How does an antibody hold a surface where oily and charged side chains sit next to each other? That was the problem posed by this site on a Leuconostoc phosphate acetyltransferase, whose sequence here may be just one domain. Its strands and a short helix presented aromatic rings and methionines among acids, amides and hydroxyls. Covering the first group is generally favorable, while covering the second strips away water that something must replace.

The target sequence was: MTKKTLYDLMVDHQDKIAKLQFYDMADQYFLTIGDWSMSLSESNATELFSIFKDDEQATFSTFNQRTSLIVTQKKNPK

The starting antibody Fv was: VH: QVQLVESGGGVVRPGRSLRLSCAASGFTLGGYGINWVRQAPGKGLEWVAYIGRYSRGIYYRDSVKGRFTISRDDSKNTLYLQMNSLRTEDTAVYYCARRRVVTRYPNGVTLEPAVWGLGTTVTVSS VL: DIVMTQSPLSLSVTPGEPASISCRSSQSLQEFNVINFLDWYLQKPGHSPQLLIYLGSNRYSGVPDRFSGSGSGTEYTLKISRVEAEDVGVYYCMQALQAPATFGQGTKLEIK

This is the structural model for those sequences.
Amino acid sequence: MTKKTLYDLMVDHQDKIAKLQFYDMADQYFLTIGDWSMSLSESNATELFSIFKDDEQATFSTFNQRTSLIVTQKKNPK
Amino acid sequence: QVQLVESGGGVVRPGRSLRLSCAASGFTLGGYGINWVRQAPGKGLEWVAYIGRYSRGIYYRDSVKGRFTISRDDSKNTLYLQMNSLRTEDTAVYYCARRRVVTRYPNGVTLEPAVWGLGTTVTVSS
Amino acid sequence: DIVMTQSPLSLSVTPGEPASISCRSSQSLQEFNVINFLDWYLQKPGHSPQLLIYLGSNRYSGVPDRFSGSGSGTEYTLKISRVEAEDVGVYYCMQALQAPATFGQGTKLEIK
């Protein structure tokens, strides 16, 4: 999944915040945009983590058995 | 065909140790989260321990913390549960289990199956 | 720990009739108002558990469409629209939102 594909999904689901989260106990990645979600393969999810690793619009966290990437479309790309 | 096979169960006295094995075939064990679940005779299912894909997280139920250790040997595609200081309440059939994995991509959805072993019996008695 | 409470604990059903099993959690299993971390299992006599429903309402591969899961938050229901003899066993709900993963007590389904 590319940055463009993610931004297109965010437009389609009318939200400027996308959340990619890995839940340890579920052994599953979820992409959530507003009230919409889908499960992702590890390869697709890892690609998103890699694409956004140095991006200003992205926040990474690990807490309480979850690993999260949160992308906020509130700034112009640099 | 994907499969999990438990072994290493037996009859031991309280305070002794056993090591259970969970051997995987048809898939690479380390790429998946694996659970140990037990069932005492005539009782319900009880989760025991979990090791995440690539050993990302390891969790235990409180009653086994400090006594049980989960580990993985990638060269043998095998998961272990080292059970020390065994108690009579640890008597159960022990299962290892993989959760299903659902993958979505532009042209479809794939499902990697849930997998349960047949179990191995641990009896702890005086 | 998240406590999972099933009811009823035992069911006796005439073949062809519906059955309903409820599961209540002590905390919400729902994330982002869209993802429910609740699975349903069937353990047939003498067998390992088998997955029926995942993430609240998704039927696992090969599970007949007479099985359905519903609910959100703290309350979940498994329904069998028409019970068959092969449906006999013990049904468990389970949460996998956080460790420790926890099961309900089980609901034994028998044929009348």

The structures and binding outcomes were all computed, and none was checked by experiment. Residues were numbered sequentially along each chain, with no antibody numbering scheme. Each variant was compared with the parent sequence, meaning the best design up to that point.

We began with light-chain F37V, in CDR-L1. The phenylalanine lay against a hydrophobic patch formed by target Y23, A26 and F30. The binder bearing F37V was predicted to engage the target less tightly than the parent sequence did. Valine made no lasting contact, probably because it was too short to reach the patch, and several heavy-chain contacts disappeared as well.

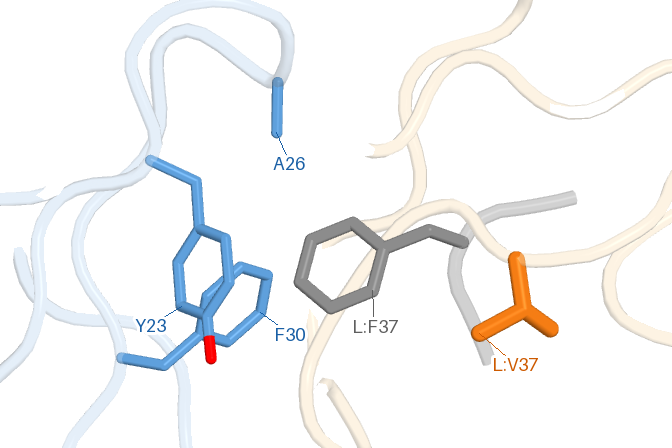
Light-chain F37V is shown with target Y23, A26 and F30, with the old side chain gray, the new one orange and the target residues blue. Each close-up shows one of several predicted models, with close polar atoms joined by dashes; a bond that most other predictions lack is treated as absent in the text.

In the same loop, light-chain I35W enlarged an isoleucine that rested on the target's strand residues F30 and S37. Following I35W, the binder was expected to bind less tightly. Tryptophan still touched F30, reached target M38 and S39, and hydrogen-bonded to S37, but other binder residues lost contacts with target K19, A26 and M38. Accommodating the large ring may have cost more than its extra reach returned.

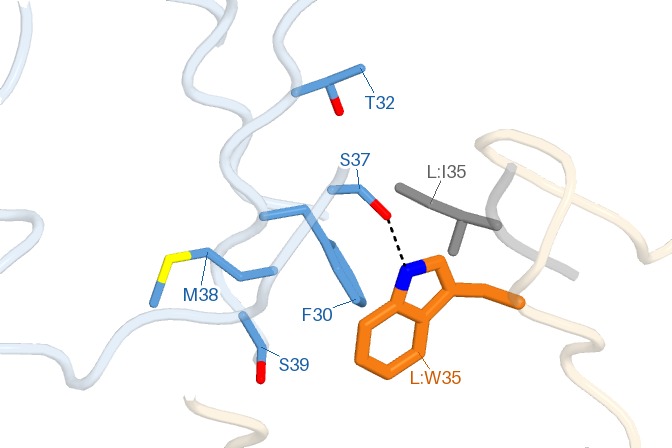
Light-chain I35W is shown with target F30, T32, S37, M38 and S39.

Light-chain I35V took one carbon from that same isoleucine over target F30 and S37. Adding I35V made the predicted binding weaker. Valine kept F30 but no longer reached S37. With both a larger and a smaller residue falling short, isoleucine seemed well sized for the space, and it stayed.

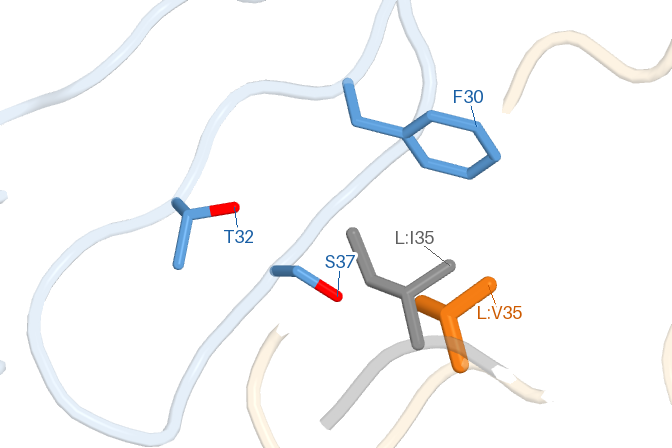
Light-chain I35V is shown with target F30, T32 and S37.

Heavy-chain R53K took us to CDR-H2. The arginine lay on target F22, formed salt bridges with D27 and E42, and hydrogen-bonded to the backbone of D27. So how did the variant compare with the parent sequence? Its modelled binding was far weaker. Lysine kept F22 and both salt bridges but lost the backbone bond, while heavy-chain Y54 let go of target E42 and heavy-chain R56 came off F22. Charge alone was apparently insufficient. Arginine's flat guanidinium group, with its several hydrogen-bond donors, may have organized this whole corner.

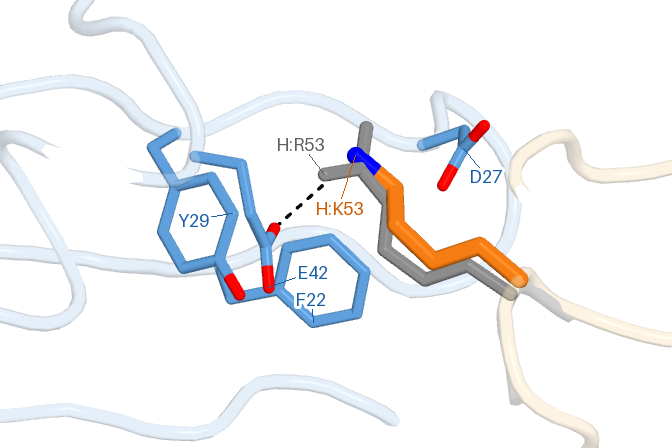
Heavy-chain R53K is shown with target F22, D27, Y29 and E42.

Nearby, heavy-chain Y50A replaced a tyrosine that covered D24 and M25 on the target's short helix and hydrogen-bonded to the D24 backbone. With Y50A, the binder ranked far below the parent sequence in predicted binding. The complex could not be modelled reliably, so there were no new contacts to read. One plausible cause was the loss of hydrophobic bulk against M25.

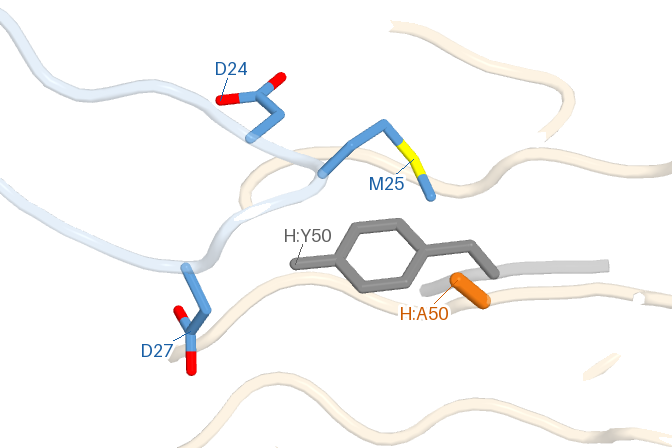
Heavy-chain Y50A is shown with target D24, M25 and D27.

Heavy-chain Y59T changed another CDR-H2 tyrosine, which hydrogen-bonded to target D24 and leaned on both D24 and the loop residue Q65. The binder bearing Y59T was predicted to engage the target far less tightly. Again, its placement on the target was uncertain. Threonine also has a hydroxyl, but presumably held it too close to the backbone to stand in for tyrosine, and offered no ring.

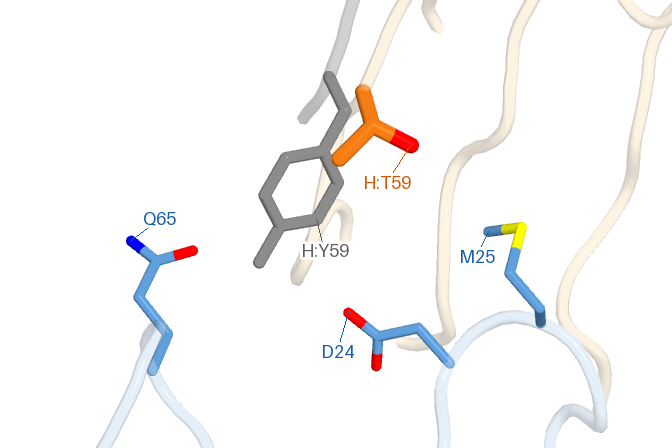
Heavy-chain Y59T is shown with target D24, M25 and Q65.

In CDR-H1, heavy-chain G33R replaced a glycine whose backbone hydrogen-bonded to target D27. Following G33R, the binder was expected to bind far less tightly. No dependable binding geometry emerged. An arginine beside an aspartate can look attractive, but a backbone approaching this closely may have left no room for a long side chain.

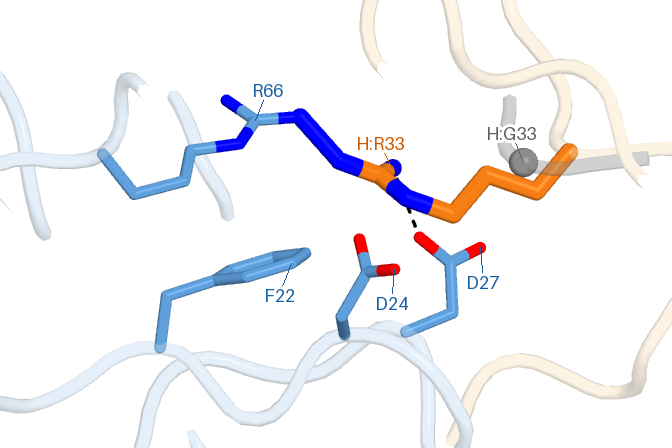
Heavy-chain G33R is shown with target F22, D24, D27 and R66.

One position earlier, heavy-chain Y32R replaced a tyrosine that only grazed target D27. Adding Y32R made the predicted binding tighter, and this variant became the parent sequence. The arginine also only grazed D27, and the one new contact lay elsewhere, between heavy-chain Y59 and target M25. Longer-range attraction to the acidic patch was possible, but the contacts did not really explain the gain.

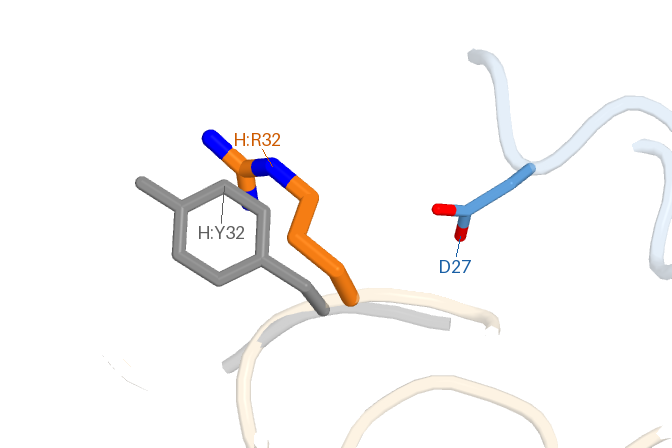
Heavy-chain Y32R is shown with target D27.

Heavy-chain R104E reversed a charge in CDR-H3, where the arginine lay against target M38 and paired backbone to backbone with the strand residue S39. So, R104E versus the parent sequence: the variant was computed to bind tighter, and it was carried forward. Glutamate kept both contacts. Its side chain added hydrogen bonds to the backbone and hydroxyl of S39, and its own backbone also bonded to that hydroxyl. Next door, heavy-chain Y105 left target S41 and gained contacts with M1, M38 and the S39 backbone. Fuller hydrogen bonding along this strand was the likely benefit.

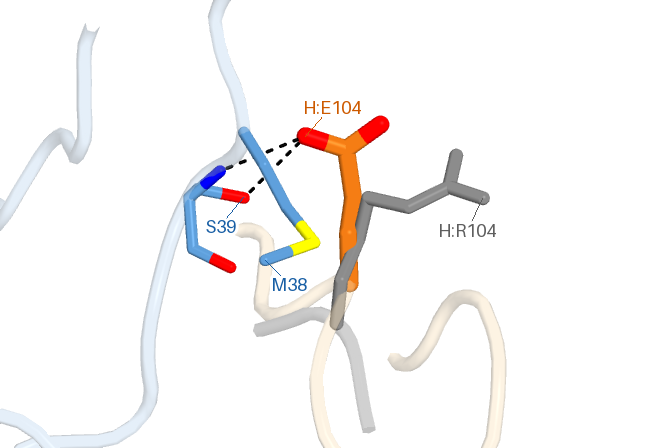
Heavy-chain R104E is shown with target M38 and S39.

Earlier in that loop, heavy-chain R100P replaced an arginine that just brushed target Q28. With R100P, the binder ranked about level with the parent sequence in predicted binding, so the parent stood. Proline brushed Q28 too. Heavy-chain V102 gained a contact with target S39, while heavy-chain E104 and Y105 gave up some of theirs. The position seemed to need neither a positive charge nor a flexible backbone.

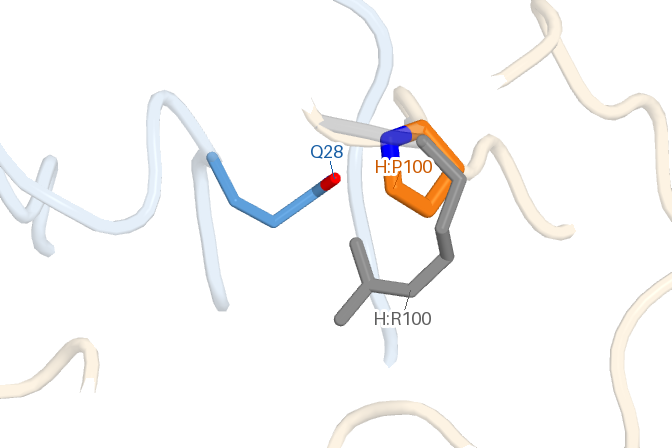
Heavy-chain R100P is shown with target Q28.

Back in CDR-H2, heavy-chain G57H put a ring on a glycine that scarcely met target D24. The binder bearing G57H was predicted to engage the target about as tightly as the parent sequence did. Histidine settled against D24, but the hydrogen bonds from heavy-chain R56 to target Y29 and from heavy-chain Y105 to target S39 were lost. Gains and losses may have cancelled, and glycine was retained.

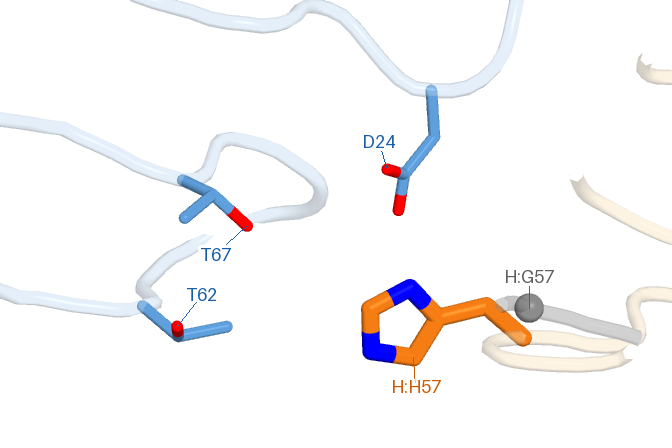
Heavy-chain G57H is shown with target D24, T62 and T67.

Heavy-chain E104D shortened the glutamate that lay on target M38 and hydrogen-bonded to both the backbone and hydroxyl of S39. Following E104D, the binder was expected to bind far less tightly. Aspartate touched both residues and kept the bonds to the S39 backbone, but lost those to the hydroxyl. Light-chain I35 also came off target S37. Since the charge was unchanged, geometry was the likelier cause, although these modest shifts did not fully account for so large a drop.

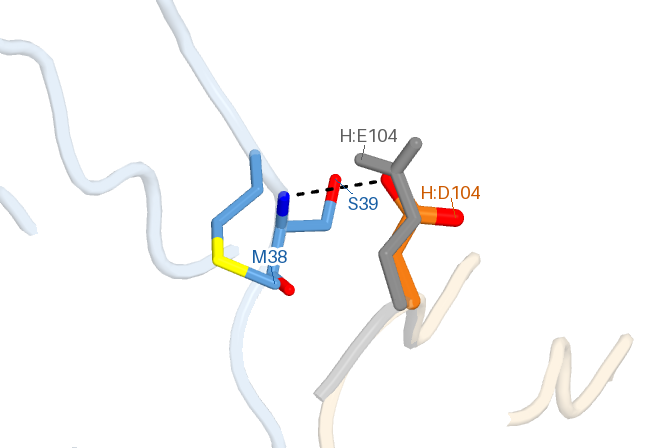
Heavy-chain E104D is shown with target M38 and S39.

Heavy-chain E104K put a positive charge in place of that same glutamate beside target M38 and S39. Adding E104K made the predicted binding weaker. Lysine kept only the M38 contact and the backbone pairing with S39, much as the original arginine had, and heavy-chain Y105 lost contacts with target S39 and L40. This again suggested that the additional hydrogen bonds to S39 mattered.

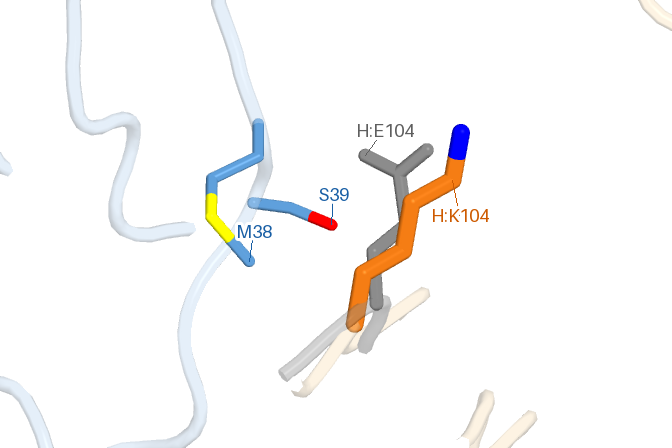
Heavy-chain E104K is shown with target M38 and S39.

Light-chain E31D shortened a glutamate in CDR-L1, one that lay against target Y23, hydrogen-bonded to it, and formed a salt bridge with target R66. So, E31D versus the parent sequence: their modelled binding was about the same, and the mutation was not kept. Aspartate preserved all of these interactions, so this site apparently could use a carboxylate at either length.

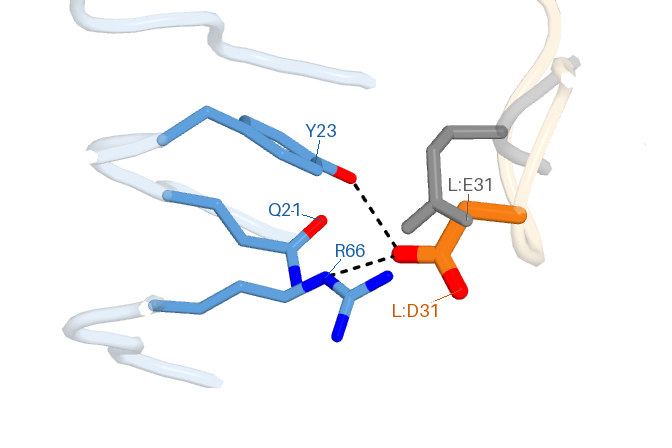
Light-chain E31D is shown with target Q21, Y23 and R66.

Heavy-chain Y50I returned to the tyrosine that covered target D24 and M25 and bonded to the D24 backbone. With Y50I, the binder was predicted to rank alongside the parent sequence, which stayed in place. Isoleucine gave up the D24 interactions but still pressed against M25. Set beside the alanine result, from an earlier parent, this suggested that hydrophobic cover for the methionine mattered more than the tyrosine's hydroxyl.

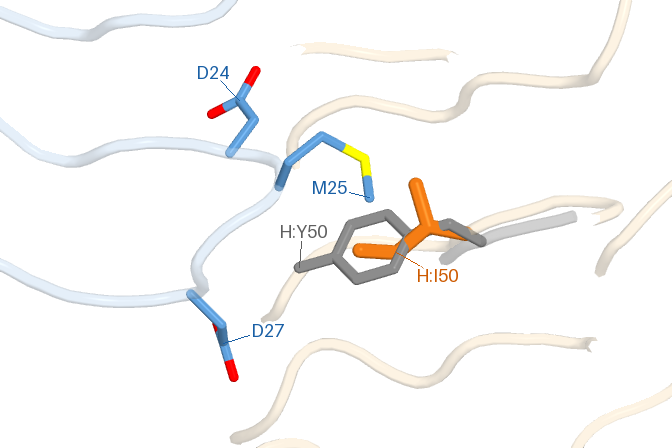
Heavy-chain Y50I is shown with target D24, M25 and D27.

In CDR-L3, light-chain L97I moved the branch point of a leucine resting on target Y23. The binder bearing L97I was expected to engage the target about as tightly as the parent sequence did. Isoleucine only skimmed target Y23 and R66, and some heavy-chain bonds to target S39 were lost. Meanwhile, light-chain V34 reached target W36 and S37, and light-chain A96 met target M25, which may have compensated. Leucine stayed.

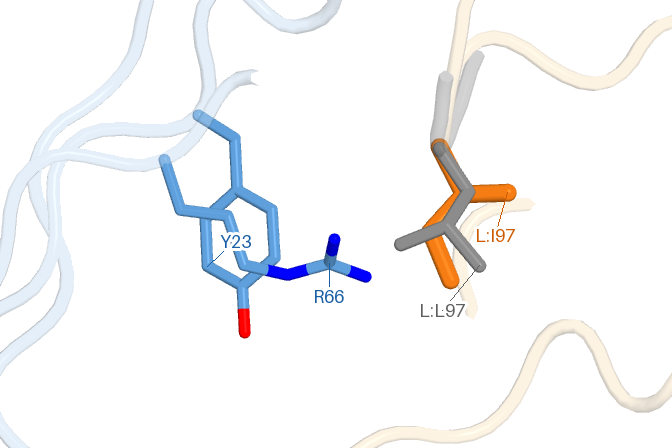
Light-chain L97I is shown with target Y23 and R66.

Heavy-chain E104T exchanged the glutamate on target M38 and S39 for a small, neutral, polar residue. Following E104T, predicted binding was about as tight as before, and the parent sequence kept its glutamate. Threonine lost M38 but remained hydrogen-bonded to the S39 backbone and, through its own backbone, to the S39 hydroxyl. Heavy-chain T103 also picked up target L40. Negative charge therefore seemed dispensable. Glutamate and threonine both engaged the serine's hydroxyl as well as its backbone, which aspartate and lysine did not.

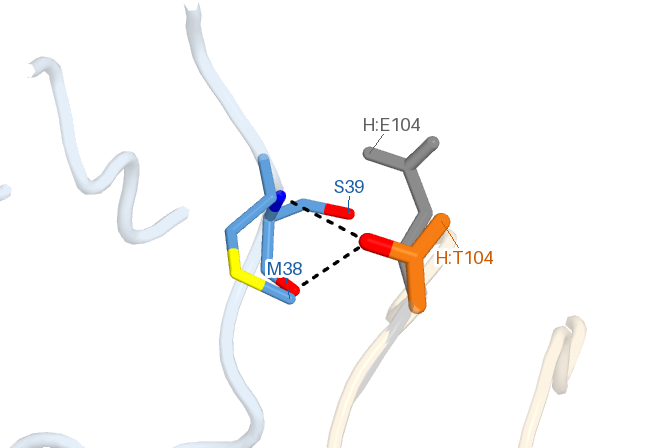
Heavy-chain E104T is shown with target M38 and S39.

The next variant combined heavy-chain R32Y/R100P with light-chain F32N. The two arginines had only glancing contact with target D27 and Q28, respectively, while the CDR-L1 phenylalanine lay across the target's polar strand residues K19, Q21 and T32. Adding these mutations made the predicted binding tighter, and the variant became the parent sequence. The restored tyrosine and the proline still hardly touched the target. Asparagine kept the T32 contact and hydrogen-bonded to K19 and Q21. Elsewhere, heavy-chain V102 settled on target S39, and heavy-chain Y105 lost contacts with target M1, M38 and S39. An amide plausibly suited that polar patch better than a phenyl ring, and R100P alone had made little difference. But F32N was never tried alone, so the gain belonged to the combination.

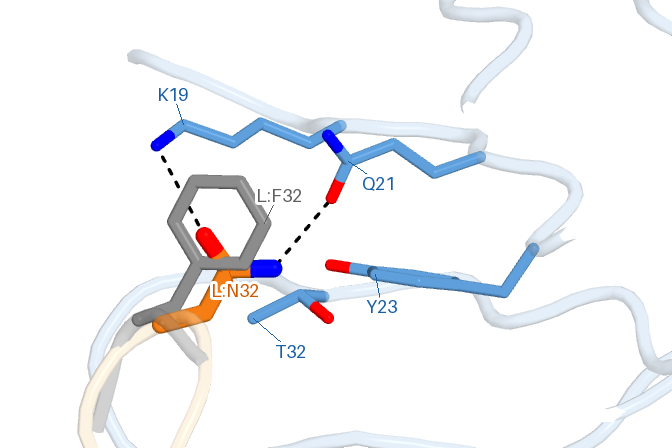
Light-chain F32N is shown with target K19, Q21, Y23 and T32.

That variant was the best overall, with predicted binding far better than the start. Because heavy-chain position 32 had returned to tyrosine, its net changes were heavy-chain R100P/R104E and light-chain F32N. Its interface was modelled with confidence.

Its sequence was: VH: QVQLVESGGGVVRPGRSLRLSCAASGFTLGGYGINWVRQAPGKGLEWVAYIGRYSRGIYYRDSVKGRFTISRDDSKNTLYLQMNSLRTEDTAVYYCARRPVVTEYPNGVTLEPAVWGLGTTVTVSS VL: DIVMTQSPLSLSVTPGEPASISCRSSQSLQENNVINFLDWYLQKPGHSPQLLIYLGSNRYSGVPDRFSGSGSGTEYTLKISRVEAEDVGVYYCMQALQAPATFGQGTKLEIK

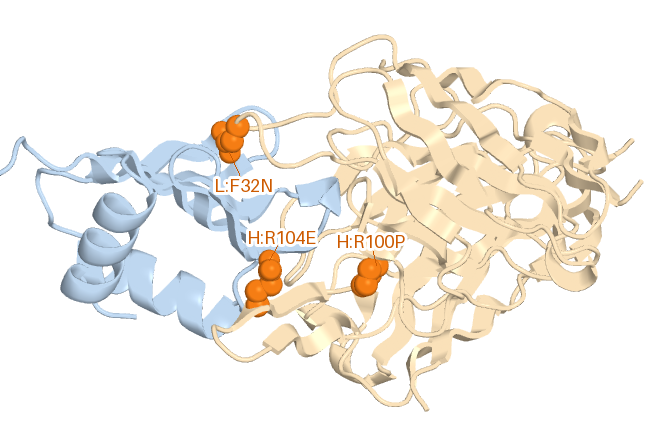
The whole final complex is shown with the target pale blue, the binder pale orange and the side chains that differ from the start as orange spheres.

So what did this target want from a binder? Around its short helix and neighboring acids, the predictions favored arginine at heavy-chain 53 for target F22, D27 and E42, tyrosine at heavy-chain 59 for target D24, and glycine at heavy-chain 33 for a close approach to D27. They also favored well-fitted hydrophobic cover: tyrosine or isoleucine at heavy-chain 50 over target M25, phenylalanine at light-chain 37 over target Y23, A26 and F30, and isoleucine at light-chain 35 over target F30 and S37.

Along the polar strands, they favored glutamate or threonine at heavy-chain 104 to hydrogen-bond with target S39, and accepted either acid at light-chain 31 facing target R66. Asparagine at light-chain 32, facing target K19 and Q21, was supported only as part of a combination. Heavy-chain 57 and 100 and light-chain 97 tolerated the substitutions tried.

The changes to avoid, by these predictions, were trimming the main aromatic contacts to small side chains, crowding heavy-chain 33, resizing light-chain 35, and placing a positive residue at heavy-chain 104. Even preserving charge was no guarantee: lysine at heavy-chain 53 and aspartate at heavy-chain 104 were among the costliest mutations, probably because those sites depended on exactly where the hydrogen-bonding groups sat.